# Replacements in a minibinder against a Nostoc isochorismatase family protein

The target was an isochorismatase family protein from Nostoc sp., or possibly one domain of it.

Target sequence: MINQISKIYLCGVETDSCIFQTAIDSFERGIEPVIIEDACFSADGQQAYDAGIFLLKRNIGKNQIQMSNQILEKIS

Starting binder sequence: MKKKIKPLSIRVEKRKDKNGKEYLRINILAEQGNKKILIVADSKGEDEKDKEEFREQLKILEKILGLKGKLIKLVEEN

The predicted pose of the binder on its target:
């Protein structure tokens, strides 16, 4: 199963909940998680969003939080 | 030039959050170079307002994947 998936891109709602949980689970399974920062949102406001981003950077690495234009540059 | 992400399959599934609220998860299996990758996007919910808000995030994904309204259309159909 994991030998076929090397990377997971994550976006949507909520940065501090479901997105965060999926990123952590992927990381623990050896799948590289990448958060598409400008495609993530927390409906509970900026404080919740910032907390999610802070914890993501701490747990999966700050370089795994990427803007969509950075991703497009790498894939072009 | 083989770093381009090429979508292989797209699935929309309905899920429940911790409070029992239904939301949509888009699961995209794709190929990048010789490797398989996953793209996952979660909506806030499944009502019309939630789908409208999700649209902005889907536009970003469509730009990355080269999809021309396909994700938005799938969400509106579910």
């Amino acid at each position: 199963m994991i030998n076929q998936i090397s990377k997971i891109y994550l976006c949507g709602v909520e940065t501090d909940s479901c997105i965060f949980q999926t990123a952590i689970d992927s990381f623990e399974r050896g799948i590289e998680p990448v958060i598409i920062e400008d495609a993530c949102f927390s409906a509970d406001g900026q404080q919740a969003y910032d907390a999610g981003i802070f914890l993501l950077k701490r747990n999966i690495g700050k370089n795994q939080i990427q803007m969509s234009n950075q991703i497009l540059e790498k894939i072009s | 030039m083989k770093k381009k992400i090429k979508p292989l399959s797209i699935r929309v599934e309905k899920r429940k959050d911790k409070n029992g609220k239904e939301y949509l998860r888009i699961n995209i299996l794709a190929e990048q170079g010789n490797k398989k990758i996953l793209i996952v996007a979660d909506s806030k919910g499944e009502d019309e307002k939630d789908k409208e808000e999700f649209r902005e995030q889907l536009k970003i994904l469509e730009k990355i994947l080269g999809l021309k309204g396909k994700l938005i259309k799938l969400v509106e159909e579910n």

All structures and effects below were predicted by a model, so they are plausible but have not been checked by experiment.

## Y23F

The first mutant removed the hydroxyl from binder Y23, a strand 2 residue that only grazed target C18. The predicted effect was neutral, and the starting design remained the running best. F23 had no stable contact with the target, and binder A41 lost its contact with target C11. The hydroxyl apparently contributed little.

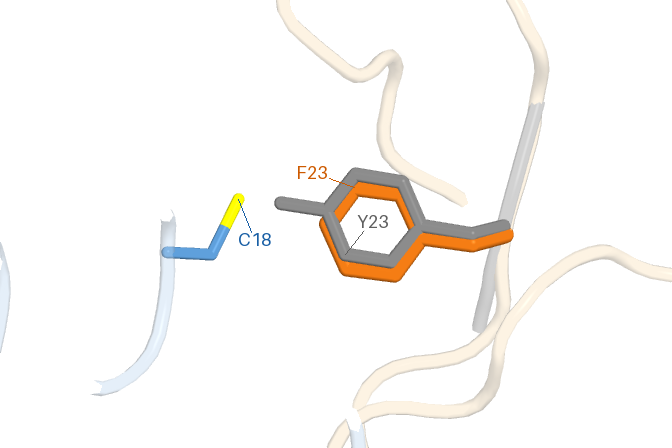
Binder Y23F near target C18, with the old side chain in gray, the new one in orange and the target residue in blue. In every panel, a dashed line is a polar contact in that particular model; the text counts only contacts that most of the models share.

## Q32N + L38V + I60A

Binder Q32, on strand 2, had brushed target K7, Y9 and I75. Binder L38, on strand 3, lay against target I5 and I8 and formed backbone hydrogen bonds with target K7 and Y9. In the binder's helix, I60 rested on target D38 and A39.

Together, the replacements had a strongly negative predicted effect and were dropped. The model could no longer place the binder with confidence. Shortening hydrophobic side chains on both strand and helix may have removed too much packing, but no single replacement could be blamed.

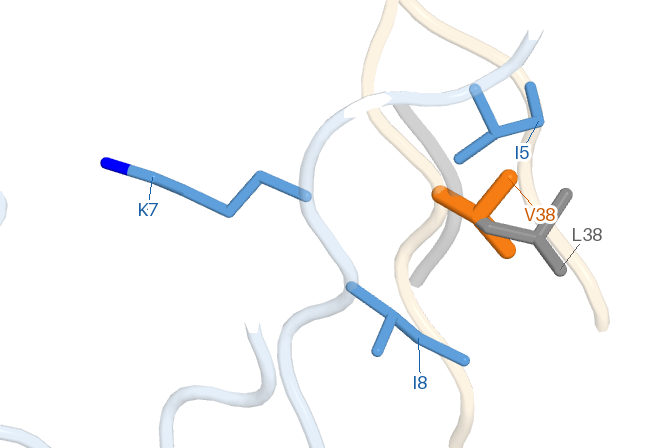
Binder L38V with target I5, K7 and I8.

## K44M

Methionine replaced binder K44, a loop residue touching target V13 and A43. This was neutral in the prediction and was not kept. M44 still met target V13 but not A43, and binder K35 lost contact with target S6. The positive charge at position 44 seemed dispensable.

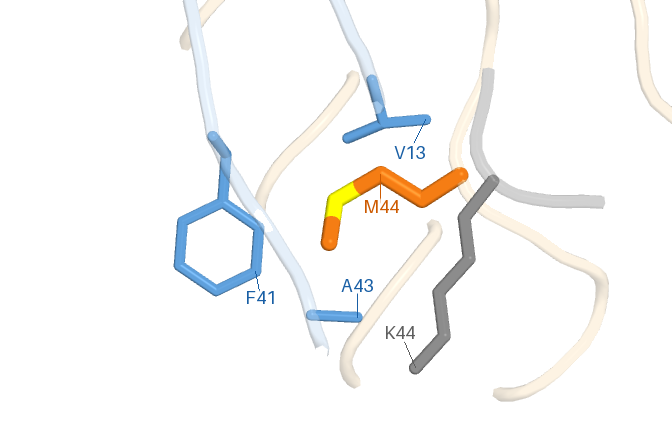
Binder K44M beside target V13, F41 and A43.

## K4F + Q32D + L61I

Before these replacements, binder loop residue K4 had skimmed target I75, binder Q32 had lightly touched target K7, Y9 and I75, and binder helix residue L61 had leaned on target C11. The predicted effect was strongly negative, so the running best stood.

F4 remained marginal, D32 had no lasting target contact, and I61 still reached target C11. Elsewhere, binder I5, A41 and Q57 lost their packing against target Y9, C11 and A39, respectively. Such scattered losses suggested a disturbed fit, although the replacements could not be judged separately.

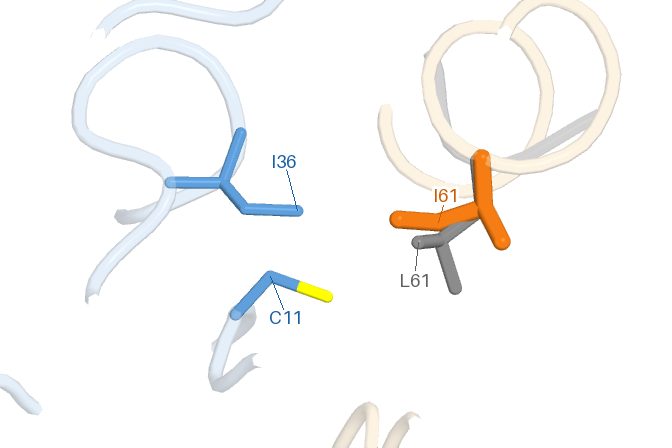
Binder L61I with target C11 and I36.

## I39D

Binder I39, on strand 3, sat against target Y9 and was changed to aspartate. That alone had a large negative predicted effect, and the mutant was discarded. No reliable binding arrangement emerged. Aspartate is costly to bury and forms β-strands poorly, so it probably undermined both the packing on the tyrosine and the backbone pairing on either side.

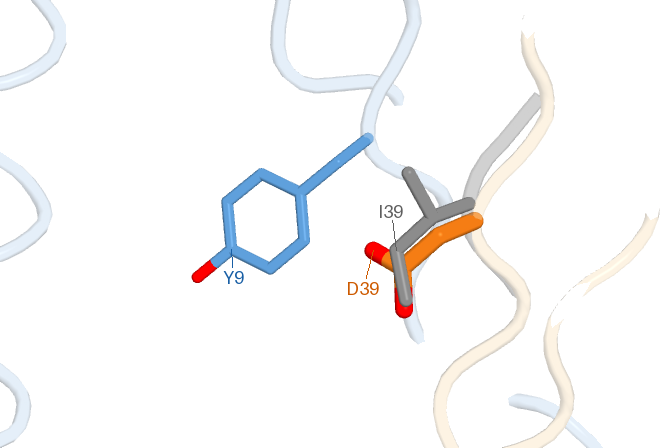
Binder I39D next to target Y9.

## K36E

This mutant reversed the charge of binder K36, a strand 3 residue hydrogen-bonded through its backbone to target S6. The prediction came out neutral, and lysine stayed. E36 preserved the bond between the backbones but lost the additional hydrogen bond to target S6. The main chain probably mattered more here than the charge.

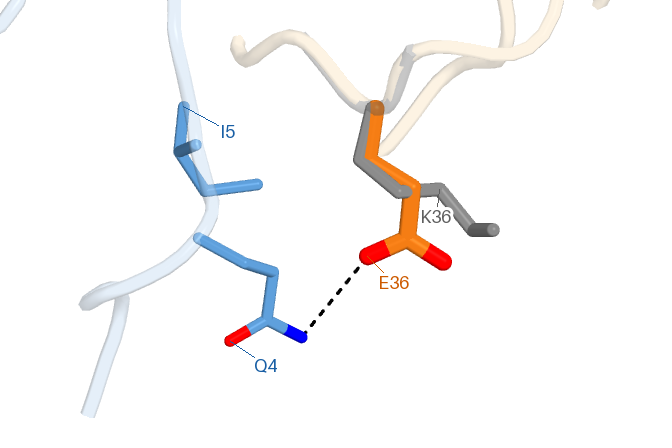
Binder K36E near target Q4 and I5.

## A41V

On strand 3, binder A41 touched target C11, and valine made its side chain larger and branched. The predicted effect was negative, so alanine was retained. V41 still contacted target C11, while binder Q57 gained a contact with target F41 and binder K44 lost its contact with target A43. Valine normally suits a strand, so the likelier problem was a lack of room, with the extra bulk displacing its neighbors.

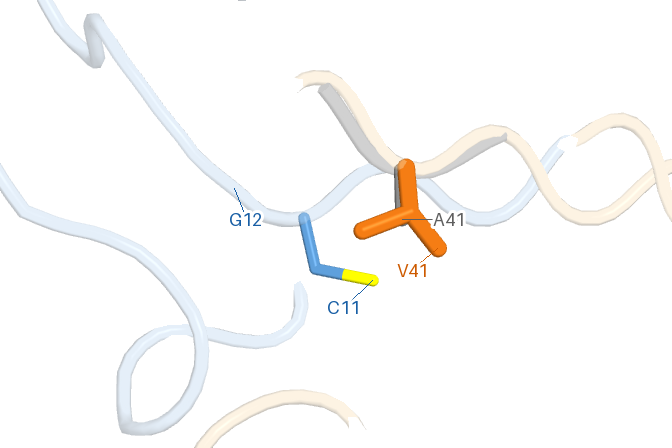
Binder A41V with target C11 and G12.

## V40I

Binder V40, also on strand 3, nestled against target I8 and L10 while its backbone paired with target Y9 and C11. Lengthening it to isoleucine had a positive predicted effect, and this mutant became the running best.

I40 kept the same partners and hydrogen bonds, although binder L61 lost contact with target C11. The added carbon plausibly filled the hydrophobic space more completely while preserving the β-branching that favors a strand.

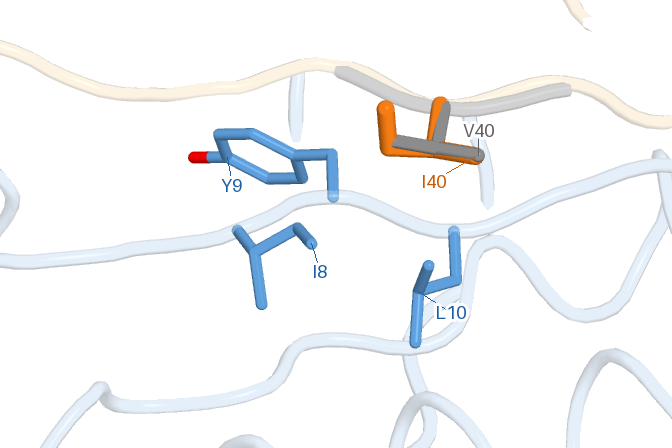
Binder V40I with target I8, Y9 and L10.

## L38W

With I40 in place, tryptophan replaced binder L38, whose side chain lay against target I5 and I8. The effect was predicted to be negative, and leucine stayed. W38 kept those partners and the backbone bonds to target K7 and Y9, but binder K36 lost a hydrogen bond to target S6. The bulky ring may have strained that end of the paired strands.

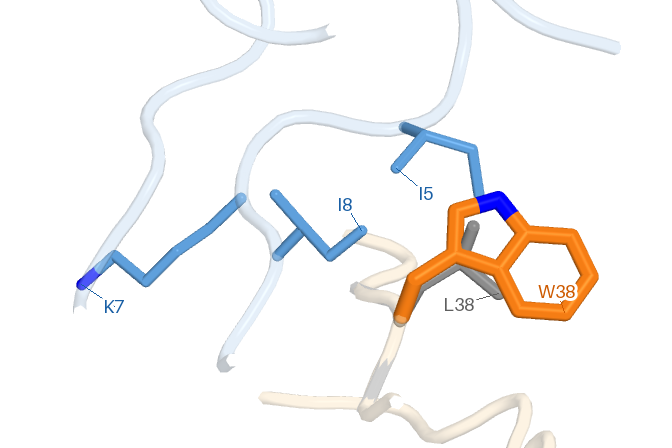
Binder L38W beside target I5, K7 and I8.

## I37V + I39V + E53R

On the binder's strand 3, I37 had contacted target K7 and Y9, and I39 had contacted the same tyrosine. Binder E53, in the helix, had no consistent target partner. The combination was positive in the prediction, and all three replacements joined V40I in the running best.

Both valines kept the isoleucines' partners, and R53 settled against target F41. Binder Q32 gained a hydrogen bond to target Y9, binder Q57 gained one to the backbone of target A39, and binder L61 touched target C11 again. Arginine can lie favorably against an aromatic ring, and the smaller valines may have allowed a closer fit, but neither idea was tested alone.

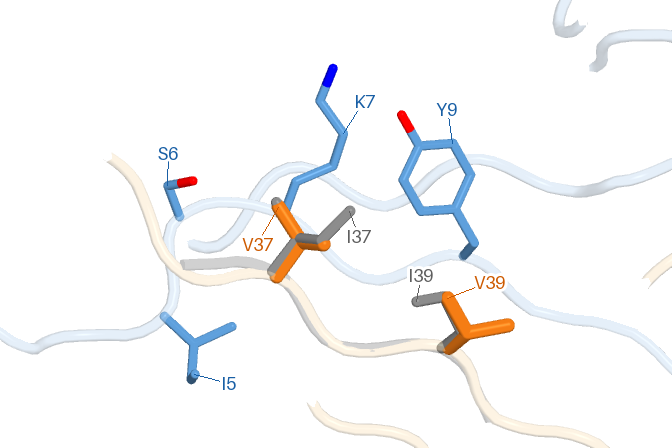
Binder I37V and I39V with target I5, S6, K7 and Y9.

## K44Y

In the running best, binder loop residue K44 only grazed target V13. Putting tyrosine there gave a neutral predicted effect and was not carried forward. Y44 lay against target V13 and C18, while binder K2 lost contact with target I75. As with methionine, a more hydrophobic side chain in this loop seemed to offer no net benefit.

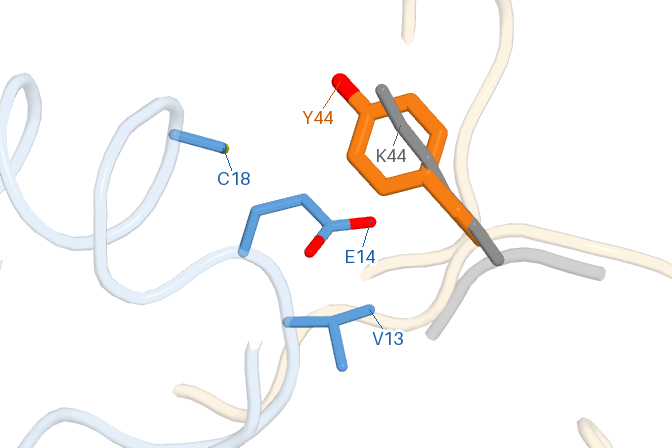
Binder K44Y near target V13, E14 and C18.

## K2P

Proline replaced binder K2, which touched target I75 and S76 from the binder's N-terminal loop. The prediction was essentially unchanged, as was the running best. P2 met the same target residues, suggesting that this contact needed neither lysine's charge nor its flexibility.

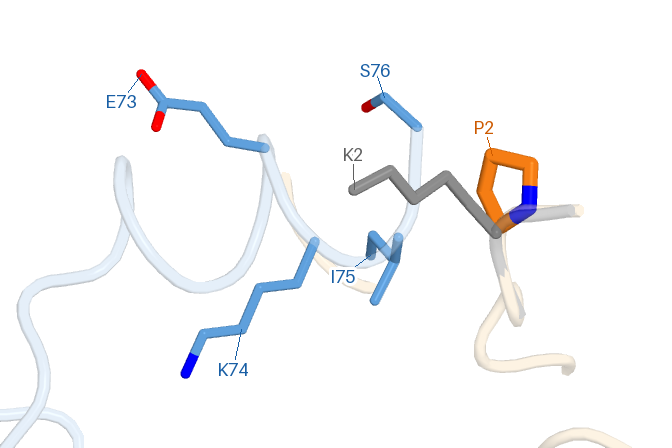
Binder K2P alongside target E73, K74, I75 and S76.

## L61Q

Binder L61, the helix residue resting on target C11, became glutamine, which is similar in size but polar. A strongly negative predicted effect ruled this mutant out.

Q61 still touched target C11, binder K36 gained a contact with target I5, and binder K2 lost its contact with target I75. These small shifts did not explain so large a drop. More likely, the amide was poorly accommodated in a nonpolar space where leucine had helped seat the helix.

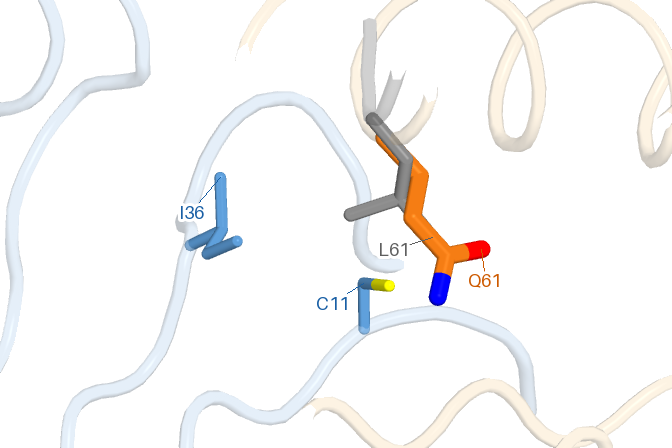
Binder L61Q with target C11 and I36.

## Q57R

Binder Q57, in the helix, lay against target G12 and A39 and hydrogen-bonded to their backbones. Arginine here was predicted to be neutral, so glutamine remained. R57 kept the hydrogen bond to target A39 and contacted target C11 and G12, while binder I64 lost contact with target S68. Another long hydrogen-bond donor could apparently do much the same job.

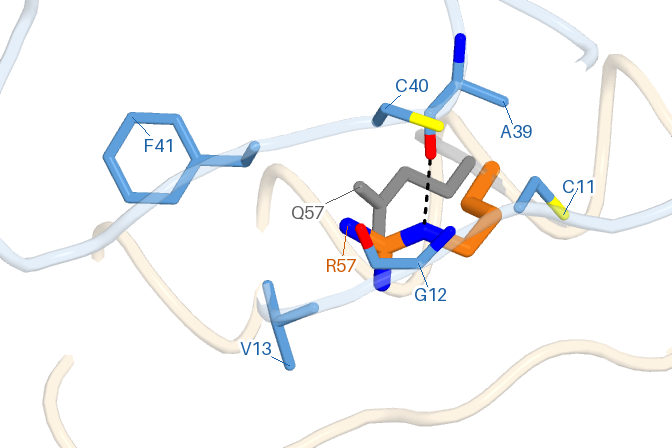
Binder Q57R among target C11, G12, V13, A39, C40 and F41.

## K4V + R53F + L61I

Binder K4 had been in glancing contact with target I75, while binder helix residues R53 and L61 had rested on target F41 and C11, respectively. For this mutant the predicted effect was strongly negative, and nothing was kept.

Each new side chain retained its predecessor's partner, so the contacts offered no explanation. L61I had now appeared in two strongly negative combinations, and β-branching could have fitted this helix position poorly. It was never tested alone, however, so K4V or R53F might also have been responsible.

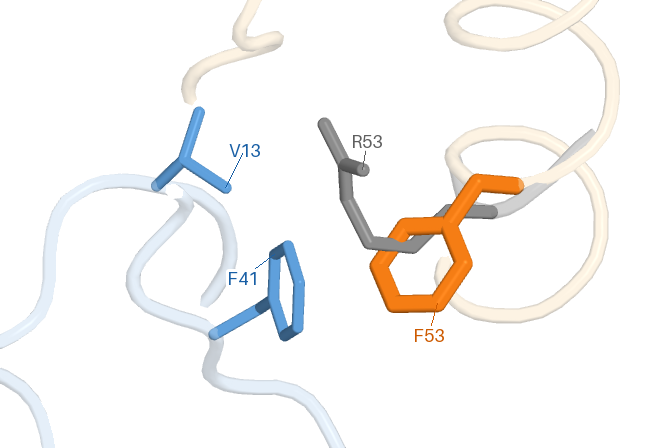
Binder R53F near target V13 and F41.

## M1S

Serine replaced the binder's first residue, M1, which had no persistent contact with the target. The predicted effect was positive, making this mutant the running best. S1 just reached target I75, while binder K2 lost its contacts with target I75 and S76. The terminus may have settled differently, but the contacts did not account for the gain.

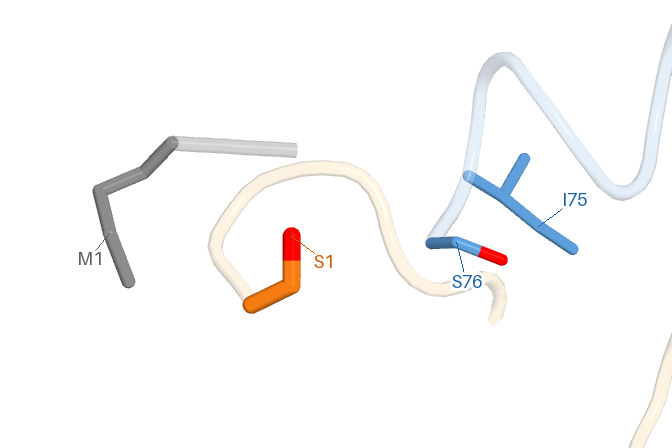
Binder M1S near target I75 and S76, with the old binder overlaid on the new pose.

## K63W

Binder K63, a helix residue that lightly touched target L72, was changed to tryptophan. The predicted outcome was neutral, and the replacement was left behind. W63 spread across target S68, N69 and L72, but neighboring binder I64 lost its contact with that leucine. The gain and the loss may have offset each other.

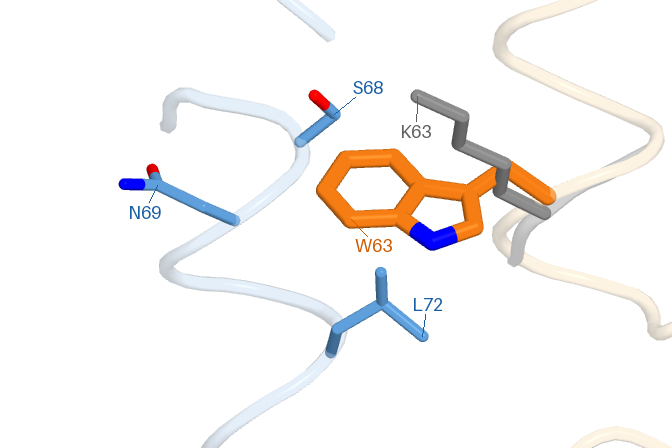
Binder K63W with target S68, N69 and L72.

## L29A

On strand 2, binder L29 made only slight contact with target I5. Trimming it to alanine had no appreciable predicted effect, and the running best stood. A29 had no regular target partner, while binder K36 picked up a contact with target I5. The leucine was probably peripheral to the interface.

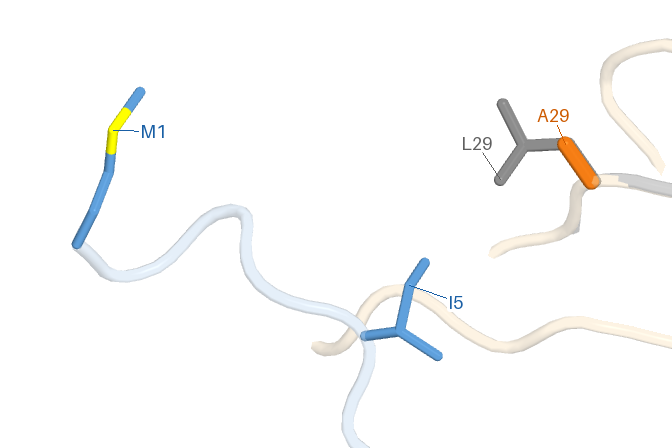
Binder L29A near target M1 and I5.

## K63I

This mutant placed isoleucine at binder K63, which still only brushed target L72. Its predicted effect was neutral too, and lysine was retained. I63 pressed against target L72, and binder I64 again lost that contact. Both hydrophobic replacements at position 63 thus seemed to take over packing that a neighbor had already supplied.

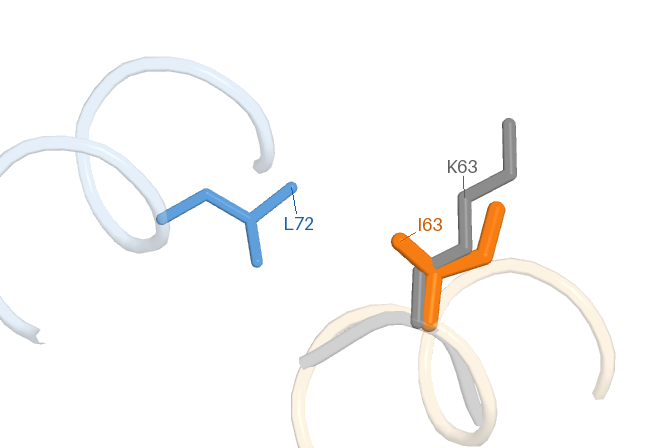
Binder K63I beside target L72.

## The final design and what this target wants

The best design overall carried M1S + I37V + I39V + V40I + E53R. Relative to the start, their combined predicted effect was strongly positive, and the interface was modelled with confidence.

Final binder sequence: SKKKIKPLSIRVEKRKDKNGKEYLRINILAEQGNKKVLVIADSKGEDEKDKERFREQLKILEKILGLKGKLIKLVEEN

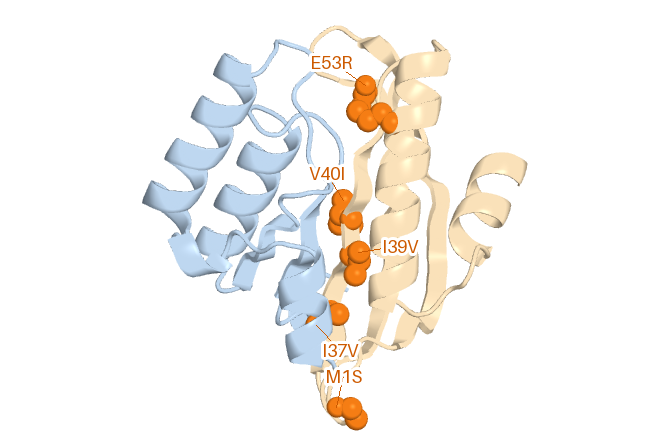
The whole final complex, with the target in pale blue, the binder in pale orange and the side chains that differ from the start as orange spheres.

Above all, the predictions favored a binder strand paired with the target's backbone. Binder positions 36, 38, 40 and 42 hydrogen-bonded along target S6, K7, Y9, C11 and V13. The central side chains did best when hydrophobic and closely sized: leucine at 38 against target I5 and I8, isoleucine at 40 against target I8 and L10, and a small alanine at 41. Valines at 37 and 39 suited target Y9, although their benefit was seen only together with E53R.

The binder's helix supplied the other main surface. There the predictions favored leucine at 61 against target C11 and a long hydrogen-bond donor at 57 for the backbone of target A39, with arginine at 53 meeting target F41. Binder I60 covered target D38 and A39, and binder I64 covered target I36, S68, I71 and L72, though neither was varied alone. Around these surfaces, binder Q32 and R25 hydrogen-bonded to target Y9 and T22, respectively, and binder I5 lay against target Y9 and I75. Serine was preferred to methionine at binder position 1 for unclear reasons.

The predictions argued against aspartate at binder position 39, glutamine at 61, and the extra bulk of tryptophan at 38 or valine at 41. Isoleucine at 61 and shorter side chains at 38 and 60 were suspect, but only from combined mutants. Binder positions 2, 23, 29, 36, 44 and 63 tolerated the replacements tried without benefiting from them, so a close fit along the central strand looked more valuable than added hydrophobic contact at the edges.